# Designing a minibinder for a prevent-host-death family protein

The binder covers a mostly helical surface on a prevent-host-death family protein from Actinomycetes. A helix rich in serine, threonine and glutamate runs through the site, with a charged patch at one end and a loop bearing leucine and tryptophan at the other.

Target sequence: MALAADFPYRTRRSSDLSKHSAEVFAEAENHTIMITRRDGEPLVLMSRREADGRARLLDFAAHLITATIDSDGTFAERLTKAFPWMLALSPADREACAQDLLDAARASFSTEQPHLVLSELTSWKETATAVATGLGNADLQWLDDDETVERP

Starting binder, 92 residues: MSERKRFTRRQLIVLSFSIFRKQIEAAGEGSDEIDEIIEELEESGEDPEVTLKKVQQKLKKRLRDAKSRHEAYAIRALIKFLNHLLRILKRR

Structure prediction before any mutation:
Amino acid sequence: MALAADFPYRTRRSSDLSKHSAEVFAEAENHTIMITRRDGEPLVLMSRREADGRARLLDFAAHLITATIDSDGTFAERLTKAFPWMLALSPADREACAQDLLDAARASFSTEQPHLVLSELTSWKETATAVATGLGNADLQWLDDDETVERP
Amino acid sequence: MSERKRFTRRQLIVLSFSIFRKQIEAAGEGSDEIDEIIEELEESGEDPEVTLKKVQQKLKKRLRDAKSRHEAYAIRALIKFLNHLLRILKRR
């Protein structure tokens, strides 16, 4: 997939890495930079966070493809196989989660902004964790709206 | 056994943000907003739902001012997490 080729990069020459290194590194923290060379393949400079985000987006895409290819169950049920923490969510929330992830994935791929789907993935995963620890279960072990104690 | 420490609603909410904080820090992002939320939940005498709604408005303003994709990622995830928590808290 040529995601990088669909969006403009900031461009620097390889000599800028030696002559203007601090400026280039500061720029690379928030932008993907193409480093041109006189007689070689241009290179790409990006922050570790950006590279990790792109890798996570590709990993998510693989799970999405797998869920699409399988023929058993709804899309939400298939996606739950890839993300078992979704089992902590209600059936209605699993459907909402799957739809949100699909919508965010479309936006992330078309704009090359992995943070869109990664934000959705993080928020839903931590919601499922909160439910699993008991936050939504007022009928078991939960003090109903009781503010008896916070820290001393 | 049944007399073991029971978690209050506020304590579970604080725990949820503490876990979220660890995930954001592992991704290399700042967590100042989460620290502020935890502080306010622990210091305020208000219903936690009221505190979370106030924090949500602050976060929406900060999202508009985000300077990078990574800053926006953390704030956006936190806002959506807040929305989910508020919905769960209202089910009672």

The binder meets this surface mainly through helices 1 and 4. All structures and binding outcomes here are computed, with no experiment behind them. In each round, a script makes substitutions in the baseline, the best design so far, and they carry forward only if the prediction improves.

## Helix 4 and the charged patch

Does H to Y at position 70 compromise recognition of the target?

Prediction: No, recognition is essentially unaffected. Early in helix 4, the histidine rests against target R49 and E50. Tyrosine keeps both contacts, reaches target N30 and forms a hydrogen bond with E50. These additions bring no clear advantage, so the starting design remains the baseline.

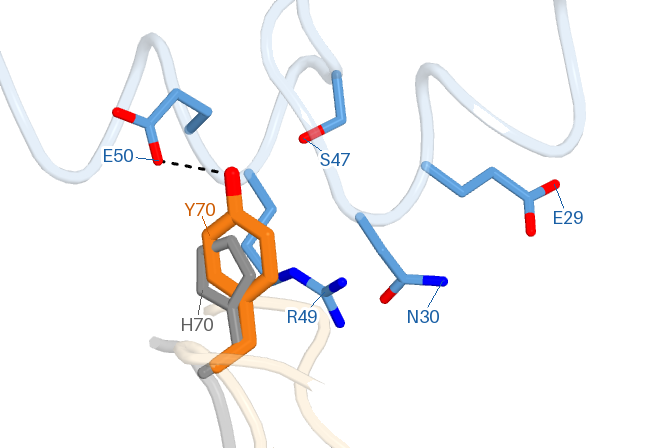
H to Y at position 70 near target N30, R49 and E50, with the old side chain gray, the new one orange and target residues blue. Each close-up shows one of several predicted models, with close polar atoms joined by dashes; the text follows the consensus of the predictions, so the two can differ.

Do A to L at position 77, L to F at position 85 and R to H at position 92 damage binding?

Prediction: They do; binding suffers. On helix 4, binder A77 sits against target S119, and binder L85 grazes target A130 and L135. The binder's terminal R92 has no lasting partner. The variant cannot be placed reliably, perhaps because larger side chains crowd the helix face.

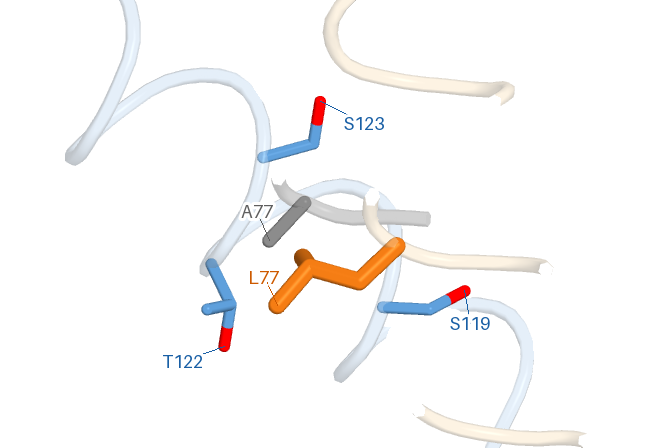
A to L at position 77 beside target S119, T122 and S123.

Do R to W at position 10, H to Q at position 70 and F to I at position 81 affect binding?

Prediction: They seem to: binding weakens. Binder R10, on helix 1, has no regular contact, while H70 meets the charged patch and F81 lies across target S123, E126 and T127. No dependable arrangement emerges for the variant. Losing phenylalanine's broad ring may matter, but its effect is not isolated.

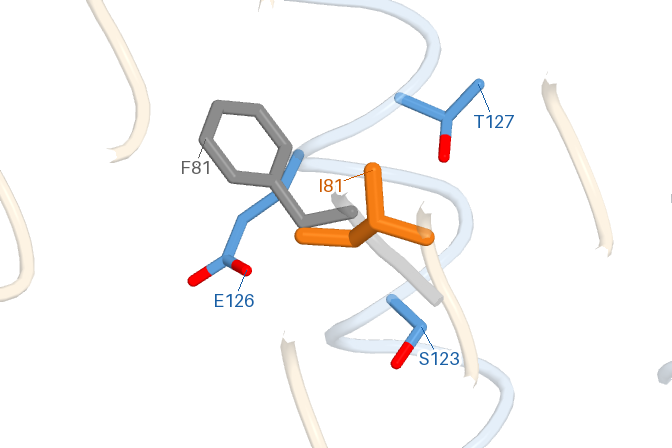
F to I at position 81 beside target S123, E126 and T127.

For A to Y at position 77, what is the direction of any change in binding?

Prediction: Downward: binding deteriorates. Alanine presents just a methyl group to target S119, whereas the tyrosine variant finds no convincing fit. The two helices probably approach too closely here to admit a ring.

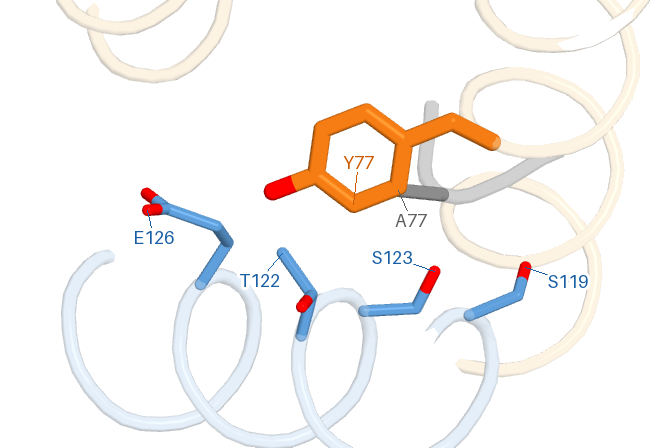
A to Y at position 77 beside target S119, T122, S123 and E126.

Does A to L at position 77, on its own, improve complementarity at the interface?

Prediction: No, binding worsens. Alanine's contact with target S119 again gives way to an uncertain placement. Leucine is enough to cause this without the earlier substitutions at 85 and 92. Since it is nonpolar like alanine, size is the likely problem.

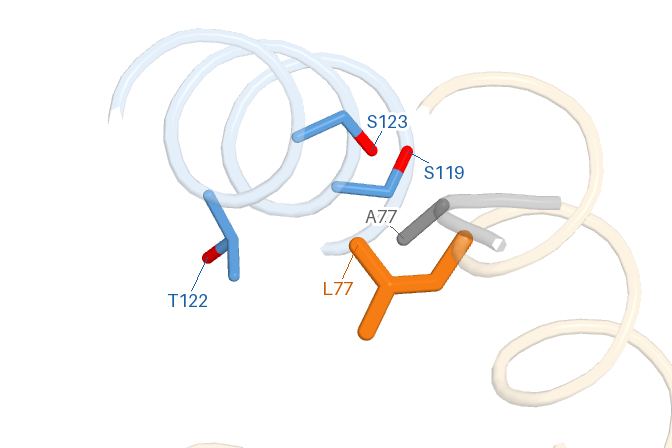
A to L at position 77 with target S119, T122 and S123.

Might E to K at position 42 and L to T at position 85 make this a weaker binder?

Prediction: Yes, a weaker binder. Binder E42, on helix 2, has no consistent target contact, and L85 only brushes target A130 and L135. Such sparse contacts do not explain why the variant lacks a clear binding position. Threonine is more polar than leucine and less suited to helices, but the charge reversal could also contribute.

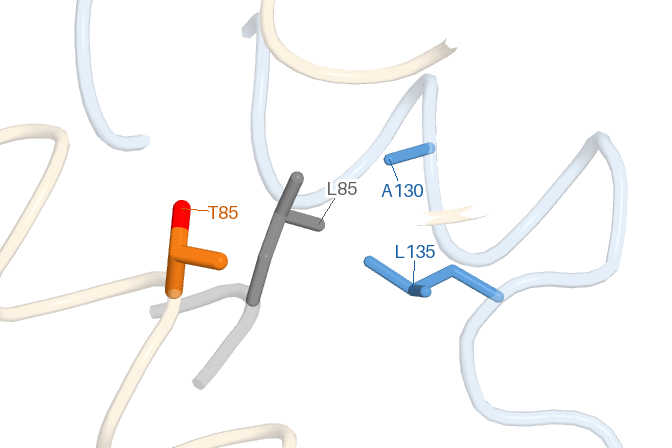
L to T at position 85 near target A130 and L135.

Do L to E at position 12 and Y to N at position 73 compromise recognition?

Prediction: Yes, recognition is compromised. Binder L12, on helix 1, nestles against target L135 and W142. Binder Y73, on helix 4, leans on target H115 and shares a backbone hydrogen bond with target S119. The variant has no trustworthy placement, plausibly because a charge enters an oily patch while an aromatic surface disappears.

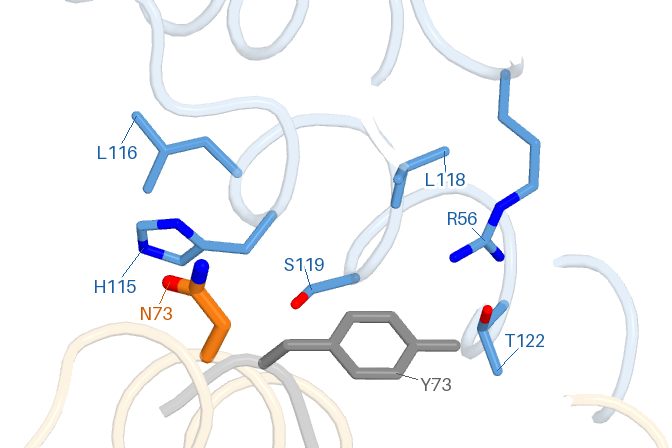
Y to N at position 73, overlaid on the earlier design's pose, near target H115, L116 and S119.

Do R to I at position 69 and H to Y at position 70 damage binding?

Prediction: They don't; binding improves, and both substitutions enter the baseline. Isoleucine gives up arginine's salt bridge to target E50 but stays against target H115. Tyrosine touches target N30 and R49 and forms a hydrogen bond with E50, while binder G28 loses its backbone hydrogen bond to target R49. Because tyrosine alone makes little difference, isoleucine appears to drive the gain, by itself or with tyrosine. A nonpolar side chain may suit the neighboring histidine ring better.

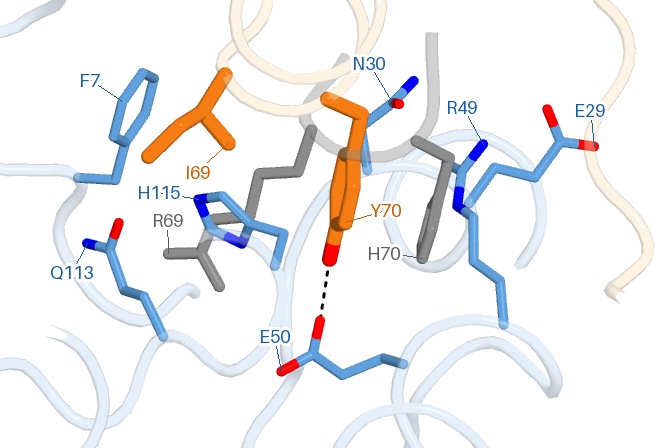
R to I at position 69 and H to Y at position 70 near target N30, R49, E50 and H115.

## Along the target's central helix

Do A to Y at position 27, I to D at position 69 and A to G at position 77 affect binding?

Prediction: They seem to: binding weakens greatly. Binder A27, on helix 1, has no stable partner, while binder I69 and A77 meet target H115 and S119, respectively. The variant's position is unresolved. Aspartate replaces a nonpolar surface with charge, and glycine can loosen a helix, but the causes cannot be separated.

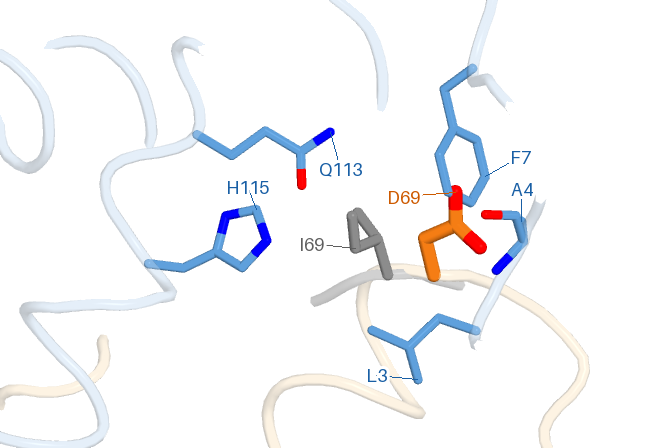
I to D at position 69, overlaid on the earlier design's pose, near target F7, Q113 and H115.

For H to Y at position 84 with I to Q at position 88, which way does binding move, if at all?

Prediction: Downward: binding deteriorates sharply. Late in helix 4, binder H84 lies against target W124 and T127, and binder I88 skims target T127, V131, L135 and G136. The variant yields no reliable complex. Extra bulk at 84 or polarity at 88 could be responsible.

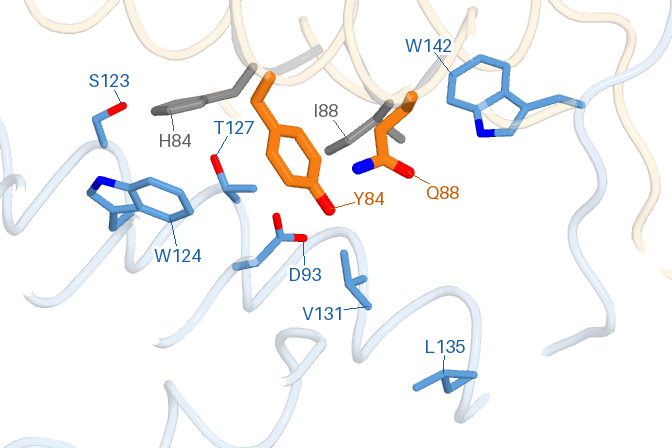
H to Y at position 84 and I to Q at position 88 near target W124, T127, V131 and L135.

Do R to Y at position 6 and H to R at position 84 improve complementarity?

Prediction: No, binding worsens. In the binder's opening loop, position 6 trades a faint touch on target E147 for packing against target L143. Binder R84 retains target W124 and T127, adding salt bridges to target D100 and E120 and a hydrogen bond to target S123. Binder A77 also gains a backbone hydrogen bond to that serine. These favorable-looking contacts leave the decline unexplained.

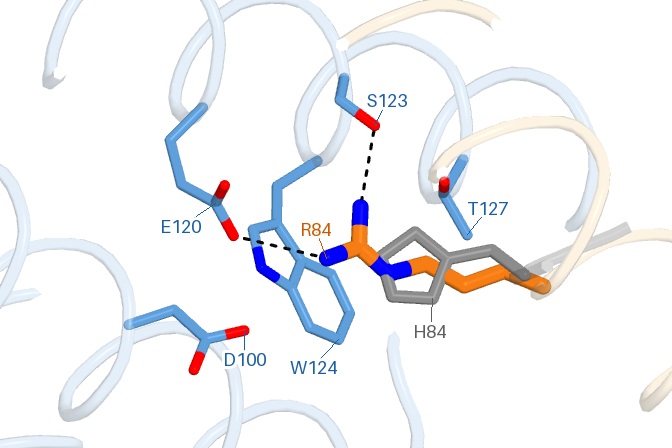
H to R at position 84 among target D100, E120, S123, W124 and T127.

Might A to D at position 77 make this a weaker binder?

Prediction: Yes, a much weaker binder. Alanine fits against target S119, but with aspartate no credible docking remains. The substitution probably forces a larger, charged group into a tight space, where it must shed water and may be repelled by target E120.

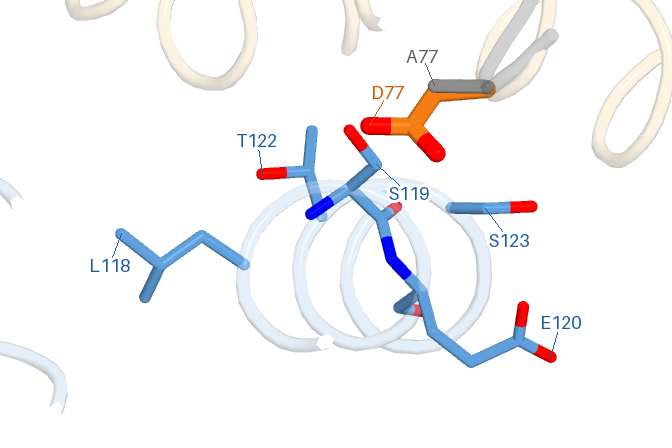
A to D at position 77, overlaid on the earlier design's pose, near target S119, E120, T122 and S123.

Do E to Y at position 29, Y to E at position 70 and H to Y at position 84 compromise recognition?

Prediction: Yes, recognition is severely compromised. The binder's loop residue E29 touches target R49, its Y70 forms a hydrogen bond with target E50, and its H84 meets target W124 and T127. The variant cannot be positioned with confidence. Glutamate at 70 may repel target E50. Tyrosine at 84 again accompanies a large decline, but again not alone.

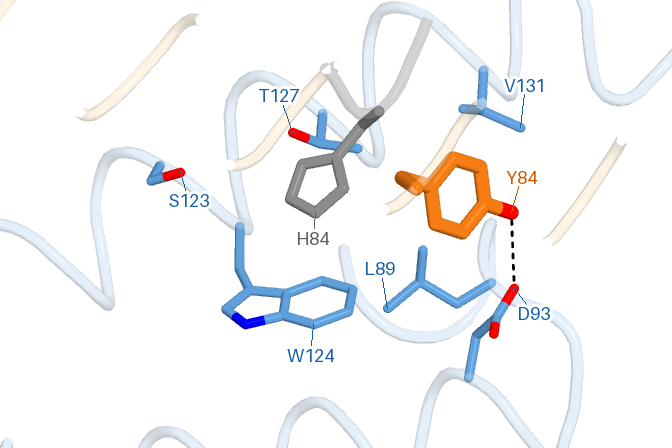
H to Y at position 84 near target D93, S123, W124 and T127.

Do R to S at position 4 and Y to L at position 73 damage binding?

Prediction: They do; binding suffers. The binder's loop position 4 loses a glancing contact with target T148. Leucine keeps tyrosine's partners, target H115 and L116, and binder L73 and A77 gain backbone hydrogen bonds to target S119. A ring may cover this spot better, but the contacts offer no clear explanation.

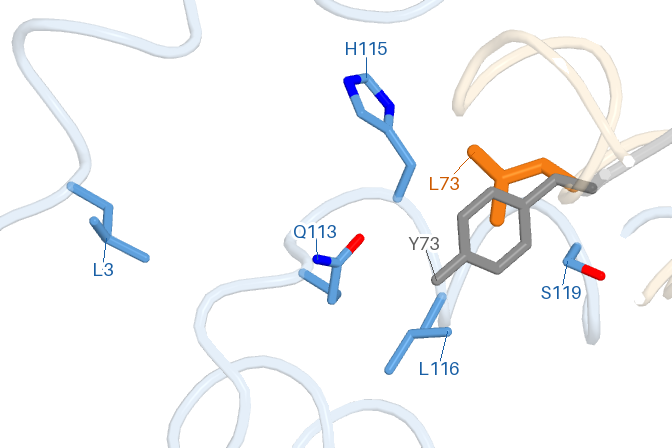
Y to L at position 73 beside target H115, L116 and S119.

## Helix 1 and the ends of helix 4

Does S to I at position 16 affect how the binder binds the target?

Prediction: It seems to: binding improves greatly, and the substitution joins the baseline. On helix 1, serine hardly reaches target A130 and L135, whereas isoleucine presses against both and against target T133. The binder shifts, bringing its L12 and L15 onto target T133. Binder A27 gains a backbone hydrogen bond to target R48, and binder Q23 eases away from target E126. The larger, nonpolar side chain probably fills a hydrophobic gap that serine leaves open.

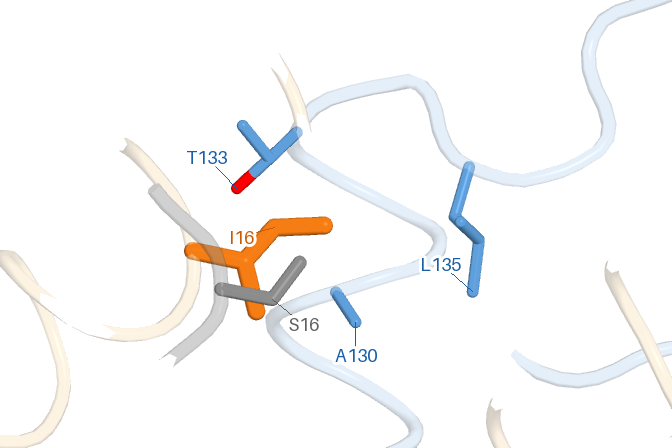
S to I at position 16 beside target A130, T133 and L135.

For A to Y at position 72, H to N at position 84 and R to Q at position 92, what is the direction of any change in binding?

Prediction: Upward: binding improves, and all three carry forward. Binder position 72, on helix 4, still has no steady partner. Asparagine keeps target W124 and T127 and adds a hydrogen bond to T127, while glutamine reaches target G136. Binder A77 gains a backbone hydrogen bond to target S123, and binder K80 meets target W124. Binder A27 loses its bond to target R48, and binder F81 leaves target S123. A compact amide may suit the threonine hydroxyl, though no single substitution can take the credit.

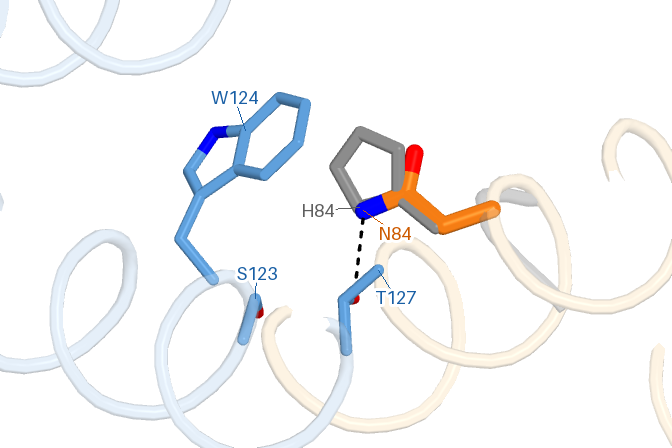
H to N at position 84 beside target S123, W124 and T127.

Does I to T at position 69 improve complementarity?

Prediction: No, binding worsens. Threonine still touches target H115, but binder A77 loses contact with target T122. Both side chains branch near the backbone, so isoleucine's larger nonpolar surface is the likely advantage, consistent with its earlier gain over arginine.

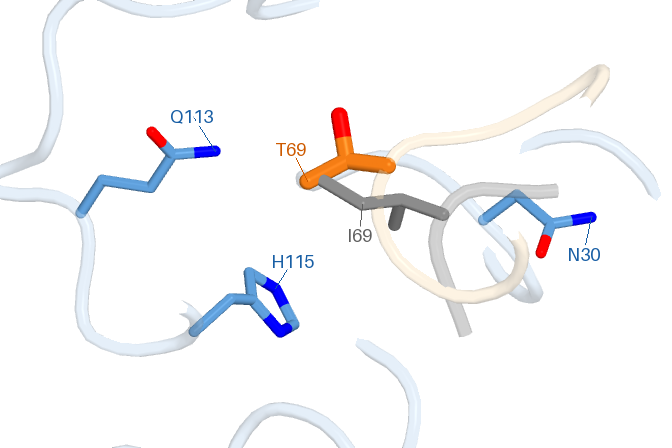
I to T at position 69 near target N30, Q113 and H115.

Might K to E at position 5, T to A at position 8 and Q to H at position 23 make this a weaker binder?

Prediction: Yes, a far weaker binder. In the binder's opening loop, position 5 remains without a regular partner, and position 8 exchanges packing against target L143 for a light touch on target L140. Histidine meets target T122 and forms a hydrogen bond with target E126.

The binder shifts: its I19 touches target E126, its K22 forms a salt bridge there, and its L15 moves from target T133 to A130. Binder L12 loses target T133 and G134. The new contacts apparently fail to make up for the packing lost toward the target's loop.

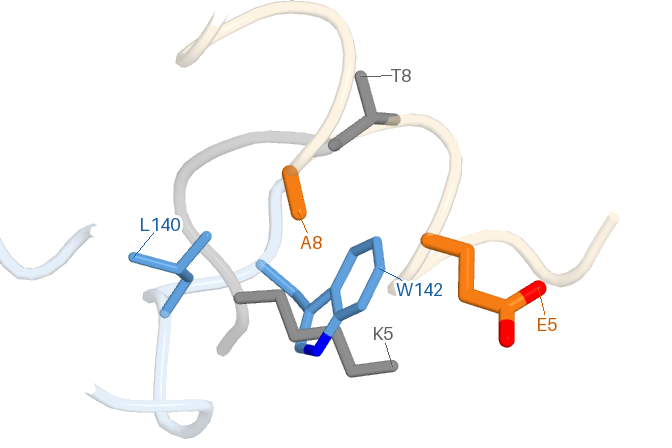
T to A at position 8 and K to E at position 5 near target L140 and W142, with the old binder overlaid on the new pose.

## The whole interface

The best design is predicted to bind far better than the start. It carries S to I at position 16, R to I at position 69, H to Y at position 70, A to Y at position 72, H to N at position 84 and R to Q at position 92.

Final sequence: MSERKRFTRRQLIVLIFSIFRKQIEAAGEGSDEIDEIIEELEESGEDPEVTLKKVQQKLKKRLRDAKSIYEYYAIRALIKFLNNLLRILKRQ

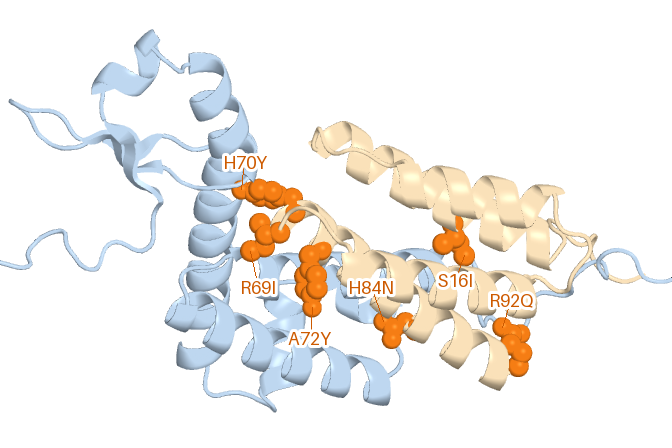
The final complex, with the target pale blue, the binder pale orange and side chains that differ from the start as orange spheres.

What does this target want from a binder?

On helix 1, the predictions favor nonpolar side chains at positions 12, 15 and 16, covering target A130, T133, L135 and W142. Isoleucine at 16 has the clearest support.

On helix 4, they favor isoleucine at 69 against target H115 and a small alanine at 77 against target S119. Evidence from combined substitutions also points to aromatic rings at 70, 73 and 81 and a compact hydrogen-bonding residue at 84. In the final model, binder L85, I88 and L89 gather around target L135, while binder K80 and R87 pair with the target's acidic D100, E120 and D93.

The predictions argue against bulk or negative charge at 77, polar replacements at 69 and, less certainly, changes that disturb packing at 8 and 12. Extra salt bridges and hydrogen bonds are no guarantee of better predicted binding, and the clearest gain comes from close nonpolar fit.